Changing a nanobody against a HIT domain-containing protein

Our target is a HIT domain-containing protein from the bacterial candidate phyla: MGNARFDDQKAVMQKILESGDCPFCPENLAKYHHGKVLREGNSWILTFNQWPREHAKYHLLLILKEHAVSLAELSQEASNEFFDHMRWAERRFMVRGGLLFMRFGETEYSGASVNHLHAQFIVPDKEAPNFEPVRFKVG

Here is the starting nanobody, numbered sequentially along its chain: QVQLQESGGGLVQAGGSLRLSCAASGSSISGDPAGWYRQAPGKQREFVAISNDQITLYAGSVKGRFTISRDNAKNTVYLQMNSLEPEDTAVYYCNVFKNYKDYWGQGTQVTVSA

Every structure and every shift in binding that follows is a computer prediction, with nothing measured at the bench.

We begin with serine in place of the nanobody's Asp32, a CDR1 residue with no lasting target contact. This design ranks far better and becomes the template, the best design so far, on which we build. Serine makes no lasting contact either, but binder Gln54 gains a hydrogen bond to the backbone of target Gly35, and binder Ile55 meets target Leu29. The benefit seems indirect, perhaps because losing the charge lets the loops settle differently.

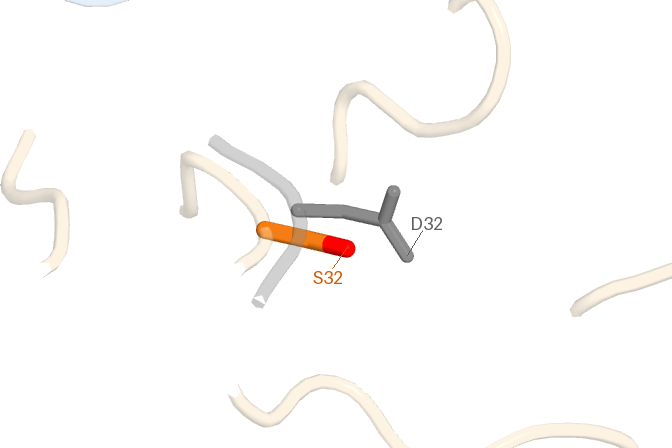
Serine (orange) replaces binder Asp32 (gray), with no target residue, blue in other close-ups, near enough to draw. Throughout, dashed lines are the polar contacts of just the one model drawn; the text counts only contacts that most of the models share.

Next come phenylalanine in place of Asn52 in CDR2 and leucine in place of Asp102 in CDR3. The asparagine hydrogen-bonds to the backbone of target Ala30, and the aspartate forms a salt bridge with target Lys31. The design ranks far worse, and we keep the template. No reliable bound arrangement emerges, so we can only suspect the added bulk or the loss of polar partners.

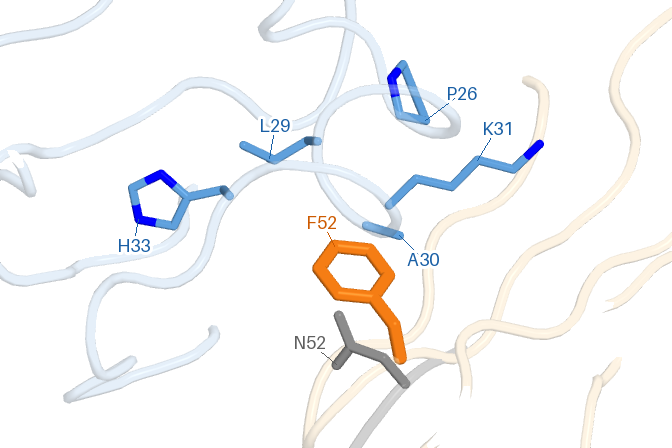
Phenylalanine replaces binder Asn52, overlaid on the earlier pose beside target Ala30, Lys31 and His33.

Now take glycine in place of Leu57 in CDR2, with isoleucine in place of Asn95 in CDR3. The leucine rests against target Pro26, Leu29 and Lys65, while the asparagine hydrogen-bonds to target Lys31. The modelled interaction gets much weaker, so both changes are dropped. Glycine only grazes Pro26, isoleucine finds no stable partner, and CDR2 loses hydrogen bonds to target Gly35 and Glu40 despite gaining other contacts. A loosened loop could be responsible, as could the missing bond to Lys31.

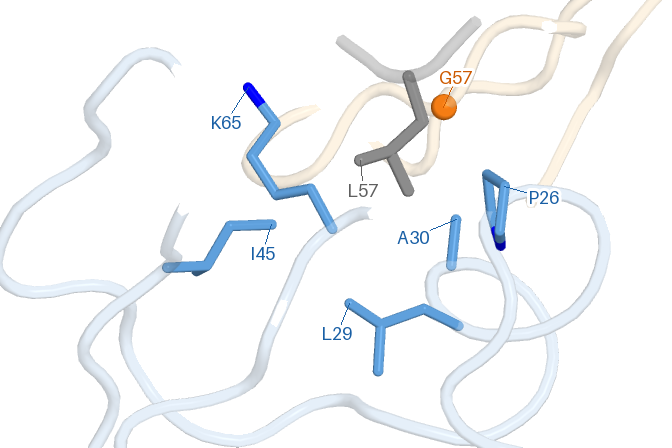
Glycine replaces binder Leu57 near target Pro26, Leu29 and Lys65.

What about aspartate in place of Tyr100, a CDR3 residue lying against target Tyr32? This design is predicted to bind more weakly, and the tyrosine stays. Aspartate holds no steady contact, and binder Ile55 slips away from target Leu29 and Glu40. The cost may come from introducing an acid here, rather than simply from removing a ring.

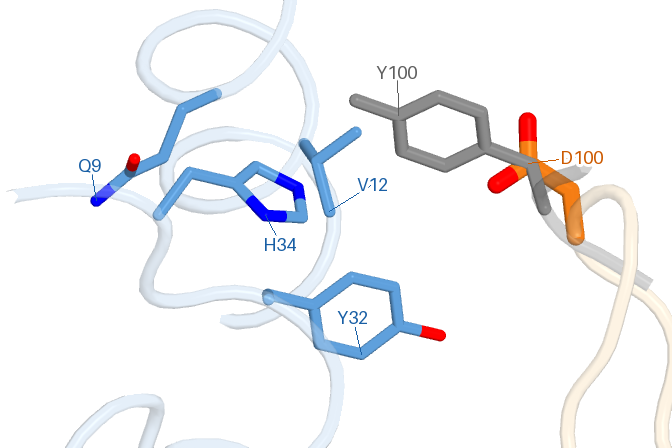
Aspartate replaces binder Tyr100 near target Val12, Tyr32 and His34.

In CDR2, we try alanine in place of Leu57 and histidine in place of Tyr58. The leucine contacts target Pro26, Leu29 and Lys65, whereas the tyrosine just brushes Pro26. The ranking hardly moves, and the template stands. Alanine retains Pro26, histidine has no regular partner, and the backbone of binder Thr56 gains a hydrogen bond to target Lys65. In this pairing, leucine's full length appears dispensable.

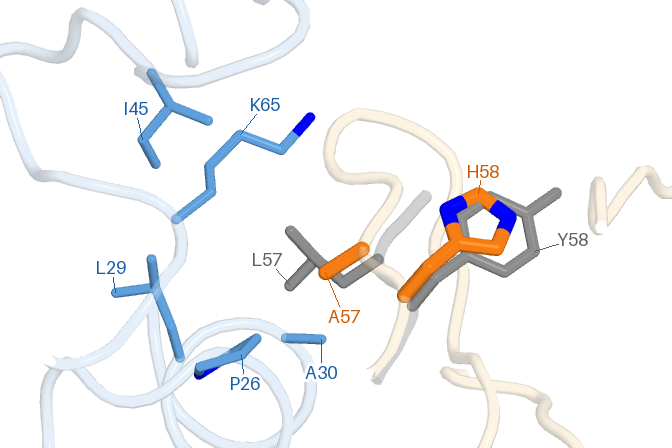
Alanine and histidine replace binder Leu57 and Tyr58 near target Pro26, Leu29 and Lys65.

Along the same loop, we put methionine in place of Ile55 and arginine in place of Thr56. The isoleucine sits among target Leu29, Val37, Glu40 and Ile45, and the threonine's backbone hydrogen-bonds to Glu40. The design is predicted to bind more tightly, and both changes enter the template. Methionine contacts Leu29 and Ile45, arginine preserves the backbone bond, and their neighbors pick up target Lys36 and Ala30. A flexible nonpolar chain may suit this patch, and a positive charge may suit Glu40, but we cannot divide the credit.

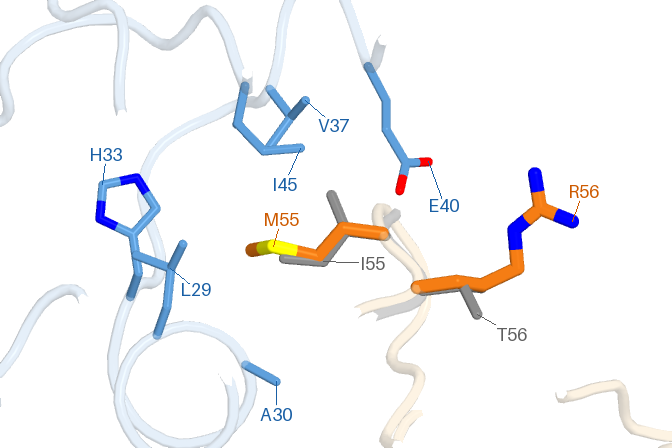
Methionine and arginine replace binder Ile55 and Thr56 near target Leu29, Val37, Glu40 and Ile45.

Over in CDR3, consider tryptophan in place of Phe97, whose ring lies against target Lys31 and Tyr32. Predicted binding is about the same, so we retain phenylalanine. Tryptophan touches the same pair, while binder Met55 loses target Ile45. There seems to be room for a larger ring, but little to gain from it.

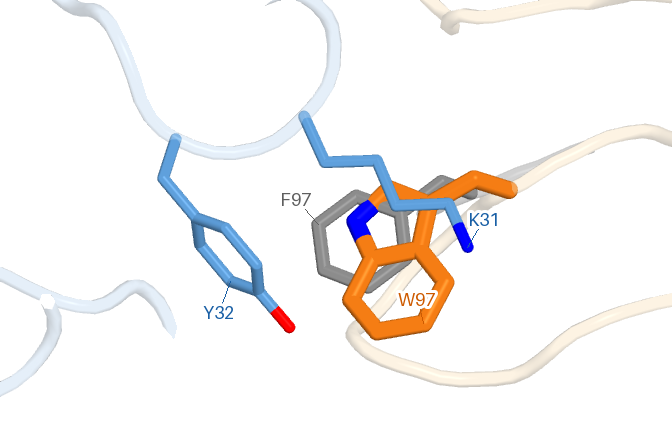
Tryptophan replaces binder Phe97 beside target Lys31 and Tyr32.

The next design has asparagine in place of Leu57 and phenylalanine in place of Tyr58. The leucine now touches target Pro26, Leu29, Ala30 and Lys65, and the tyrosine skims Pro26. This pair ranks worse and is set aside. Asparagine keeps only Pro26, adding a hydrogen bond to its backbone, and phenylalanine makes no lasting contact. Binder Arg56 also loses its backbone bond to target Glu40. A polar amide may fit this largely nonpolar surface poorly, though either change could contribute.

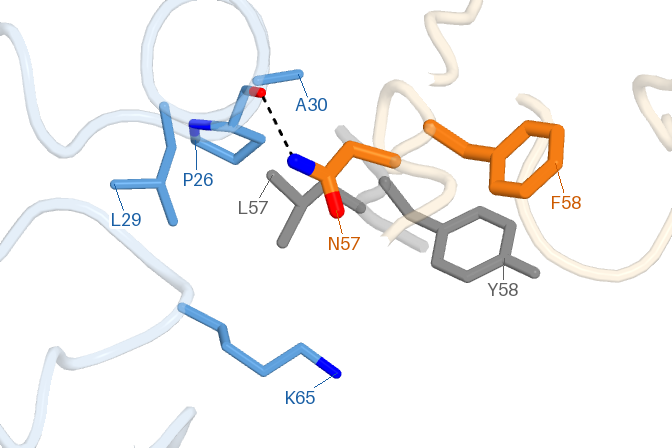
Asparagine and phenylalanine replace binder Leu57 and Tyr58 near target Pro26, Leu29, Ala30 and Lys65.

Suppose we put threonine in place of Ile50, which presses against target Ala30 and Lys31 from CDR2. Predicted binding becomes far weaker, and isoleucine stays. Threonine only just reaches target Pro26. Binder Tyr37 loses target Glu27, and hydrogen bonds to target Ala30 and Glu40 disappear. Isoleucine's nonpolar bulk probably helps seat the surrounding interface in a way the smaller, polar threonine cannot.

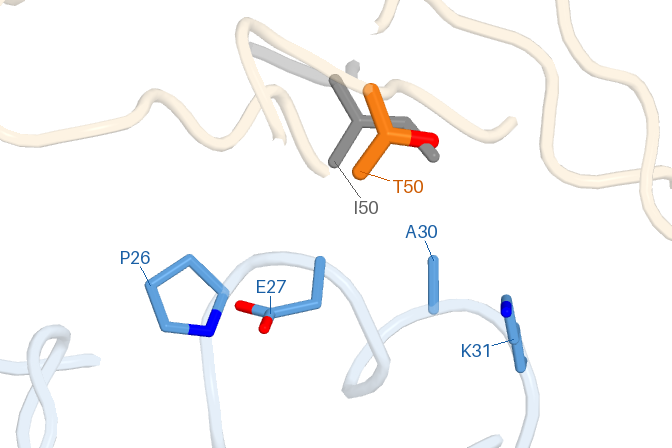
Threonine replaces binder Ile50 near target Pro26, Glu27, Ala30 and Lys31.

We turn to aspartate in place of Asn52 and methionine in place of Tyr58. The asparagine bonds to the backbone of target Ala30, and the tyrosine lightly touches target Pro26. The result ranks far worse, leaving the template as it is. The nanobody docks differently, with aspartate against target Met94 and the new methionine lacking a steady partner. Charged aspartate cannot donate a hydrogen bond as asparagine can, which may undermine the original arrangement, although that change is not tested alone.

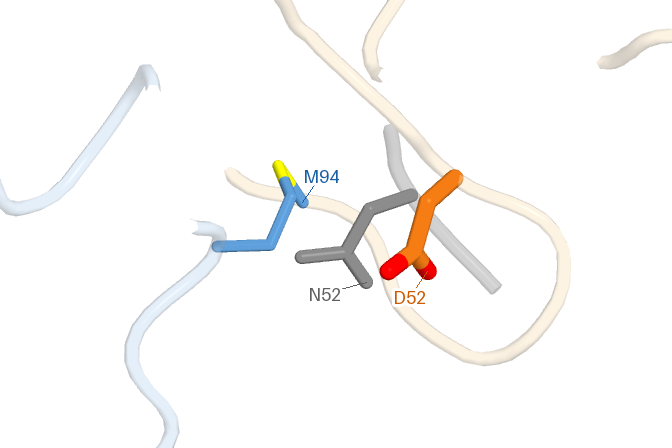
Aspartate replaces binder Asn52 beside target Met94, with the old binder overlaid on the new pose.

Now we have threonine in place of Asn52 and asparagine in place of Asp102. The old residues supply the hydrogen bond to target Ala30's backbone and the salt bridge to target Lys31. The modelled interaction gets stronger, and this becomes the template. Threonine nestles against Ala30, asparagine hydrogen-bonds to Lys31, and binder Met55 and Lys63 gain contacts with target Val37 and Glu66, respectively. Compact, neutral side chains seem to fit well here, though either could account for the gain.

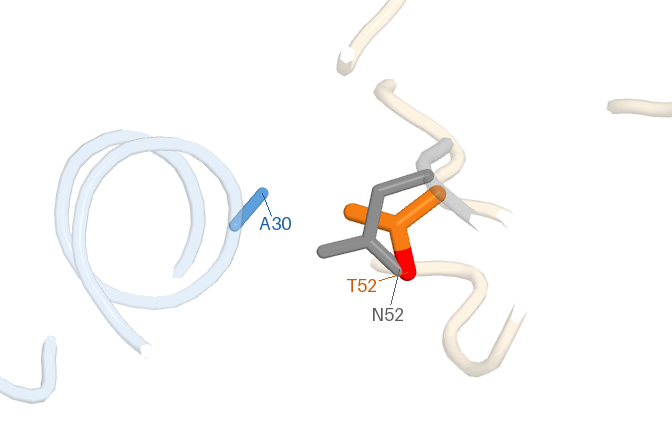
Threonine replaces binder Asn52 beside target Ala30.

Back at the ring that meets target Lys31 and Tyr32, we try leucine in place of Phe97. The design is predicted to bind much more weakly and is discarded. Leucine reaches only Lys31, and binder Tyr100 loses Tyr32 as well. Since tryptophan is tolerated, a broad aromatic face is probably what holds CDR3 against that target tyrosine.

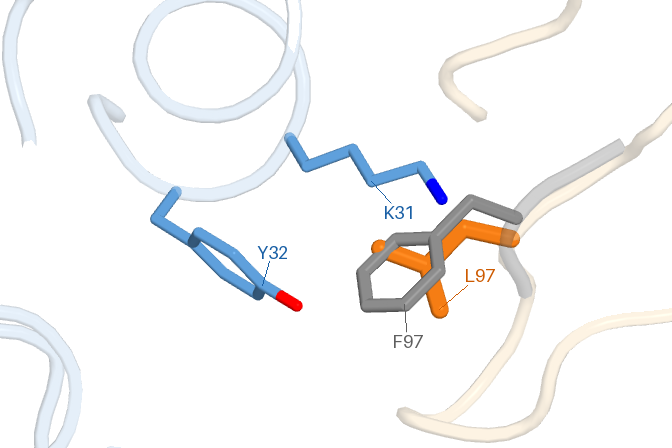
Leucine replaces binder Phe97 beside target Lys31 and Tyr32.

Another design puts methionine in place of Leu57 and lysine in place of Tyr100. The leucine covers target Pro26, Leu29, Ala30 and Lys65, and the tyrosine touches target Tyr32. It ranks about level with the template, which we keep. Methionine preserves the leucine's contacts except Ala30, while lysine has no stable partner. Unless methionine masks a loss, the ring at binder position 100 looks optional, suggesting that the earlier penalty belongs to aspartate itself.

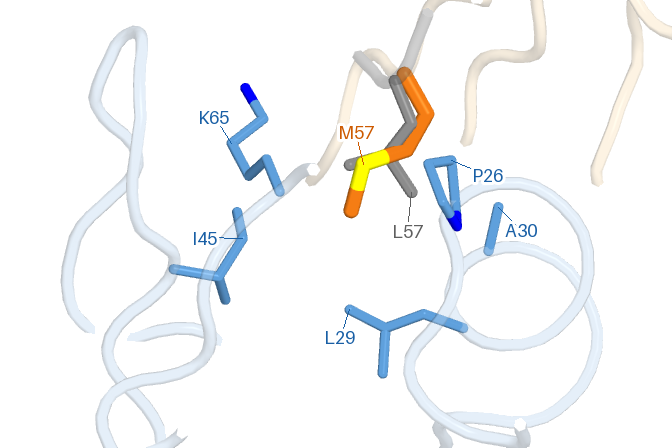
Methionine replaces binder Leu57 near target Pro26, Leu29, Ala30 and Lys65.

How does tryptophan fare in place of Tyr58, which only brushes target Pro26 and Lys65? The modelled interaction is essentially as strong as before, and tyrosine remains. Tryptophan leans on Lys65, but the binder's framework Lys63 lets go of target Asn42 and Glu66. The gain and the losses may cancel.

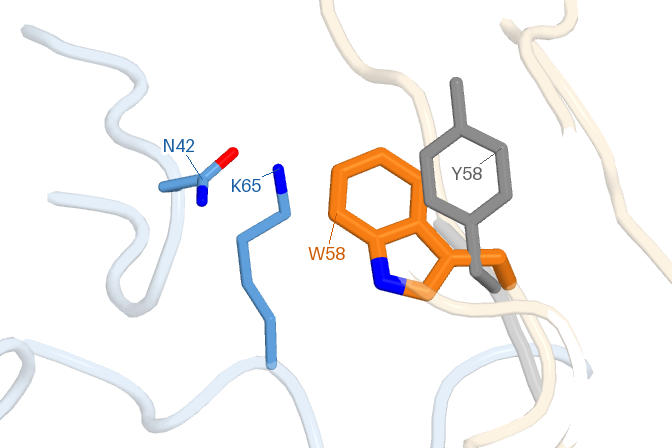
Tryptophan replaces binder Tyr58 near target Asn42 and Lys65.

Consider tyrosine in place of Arg56 together with asparagine in place of Phe97. The arginine forms a salt bridge with target Glu40 and bonds through its backbone to Glu40 and Lys65, while the phenylalanine meets target Lys31 and Tyr32. This design ranks far worse and is not kept. Tyrosine retains only the backbone bond to Glu40, and asparagine touches only Lys31. New hydrogen bonds from CDR3 to target Lys31 and His34 apparently cannot make up for the lost charge, the lost phenylalanine ring, or both.

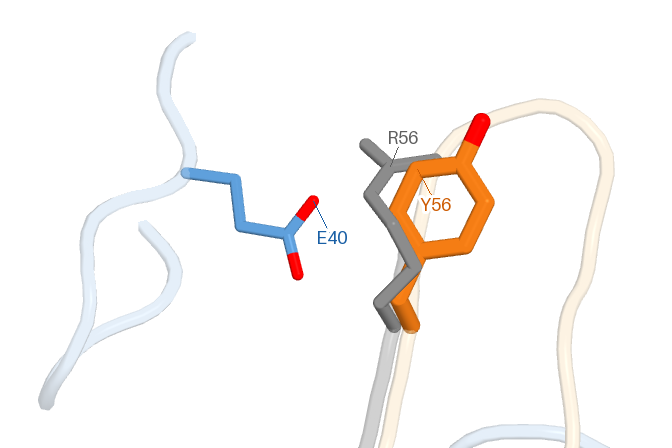
Tyrosine replaces binder Arg56 beside target Glu40.

Then we try arginine in place of Ile50 and lysine in place of Arg56. The isoleucine rests on target Ala30 and Lys31, and the old arginine has its salt bridge to target Glu40 and backbone bonds to Glu40 and Lys65. The ranking is far worse, so the template holds. With no trustworthy bound structure, there are no contacts to explain this. A long, positive side chain crowding target Lys31 is a plausible cause, though the new lysine may also matter.

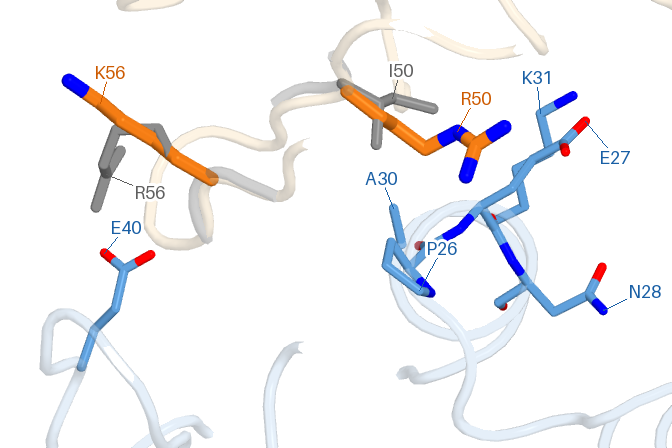
Arginine and lysine replace binder Ile50 and Arg56, overlaid on the earlier pose near target Glu27, Ala30, Lys31 and Glu40.

The best design overall carries Ser32, Thr52, Met55, Arg56 and Asn102, and it ranks far better than the starting nanobody. Here is its sequence: QVQLQESGGGLVQAGGSLRLSCAASGSSISGSPAGWYRQAPGKQREFVAISTDQMRLYAGSVKGRFTISRDNAKNTVYLQMNSLEPEDTAVYYCNVFKNYKNYWGQGTQVTVSA

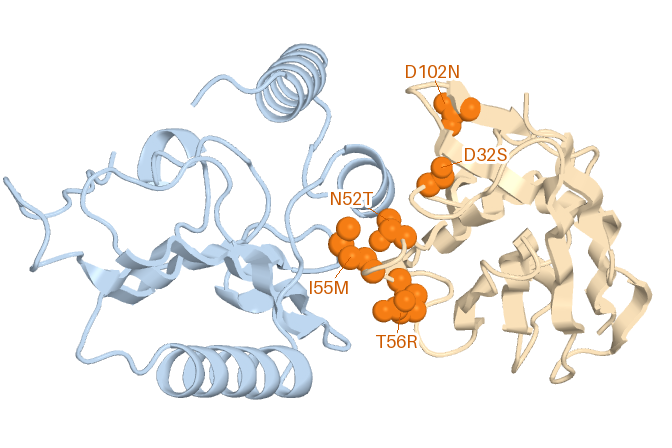
The final complex shows the target in pale blue and the binder in pale orange, with side chains that differ from the start as orange spheres.

So what does this target want from a binder? The predictions favor nonpolar cover over its stretch from Pro26 to Tyr32. The clearest cases are binder Ile50, against target Ala30 and Lys31, and an aromatic ring at binder position 97, against target Lys31 and Tyr32. The binder's Pro33, Tyr37 and Phe47 also line this stretch, and its Gln54 and Lys63 bond to the target backbone farther along, though none of these is varied.

Around that core, the predictions favor serine over aspartate at binder position 32, along with two pairs of changes, each judged together. One is Met55 on the patch around target Leu29, Val37 and Ile45, with positive Arg56 beside target Glu40. The other is neutral Thr52 and Asn102, facing target Ala30 and Lys31. Binder position 57 appears to accept nonpolar side chains of several sizes, and positions 58 and 100 allow some variety.

On the binder, the predictions argue against a small polar residue at 50, losing the ring at 97, and aspartate at 100. Less certainly, because these come paired with other changes, they disfavor arginine at 50, phenylalanine or aspartate at 52, and glycine or asparagine at 57.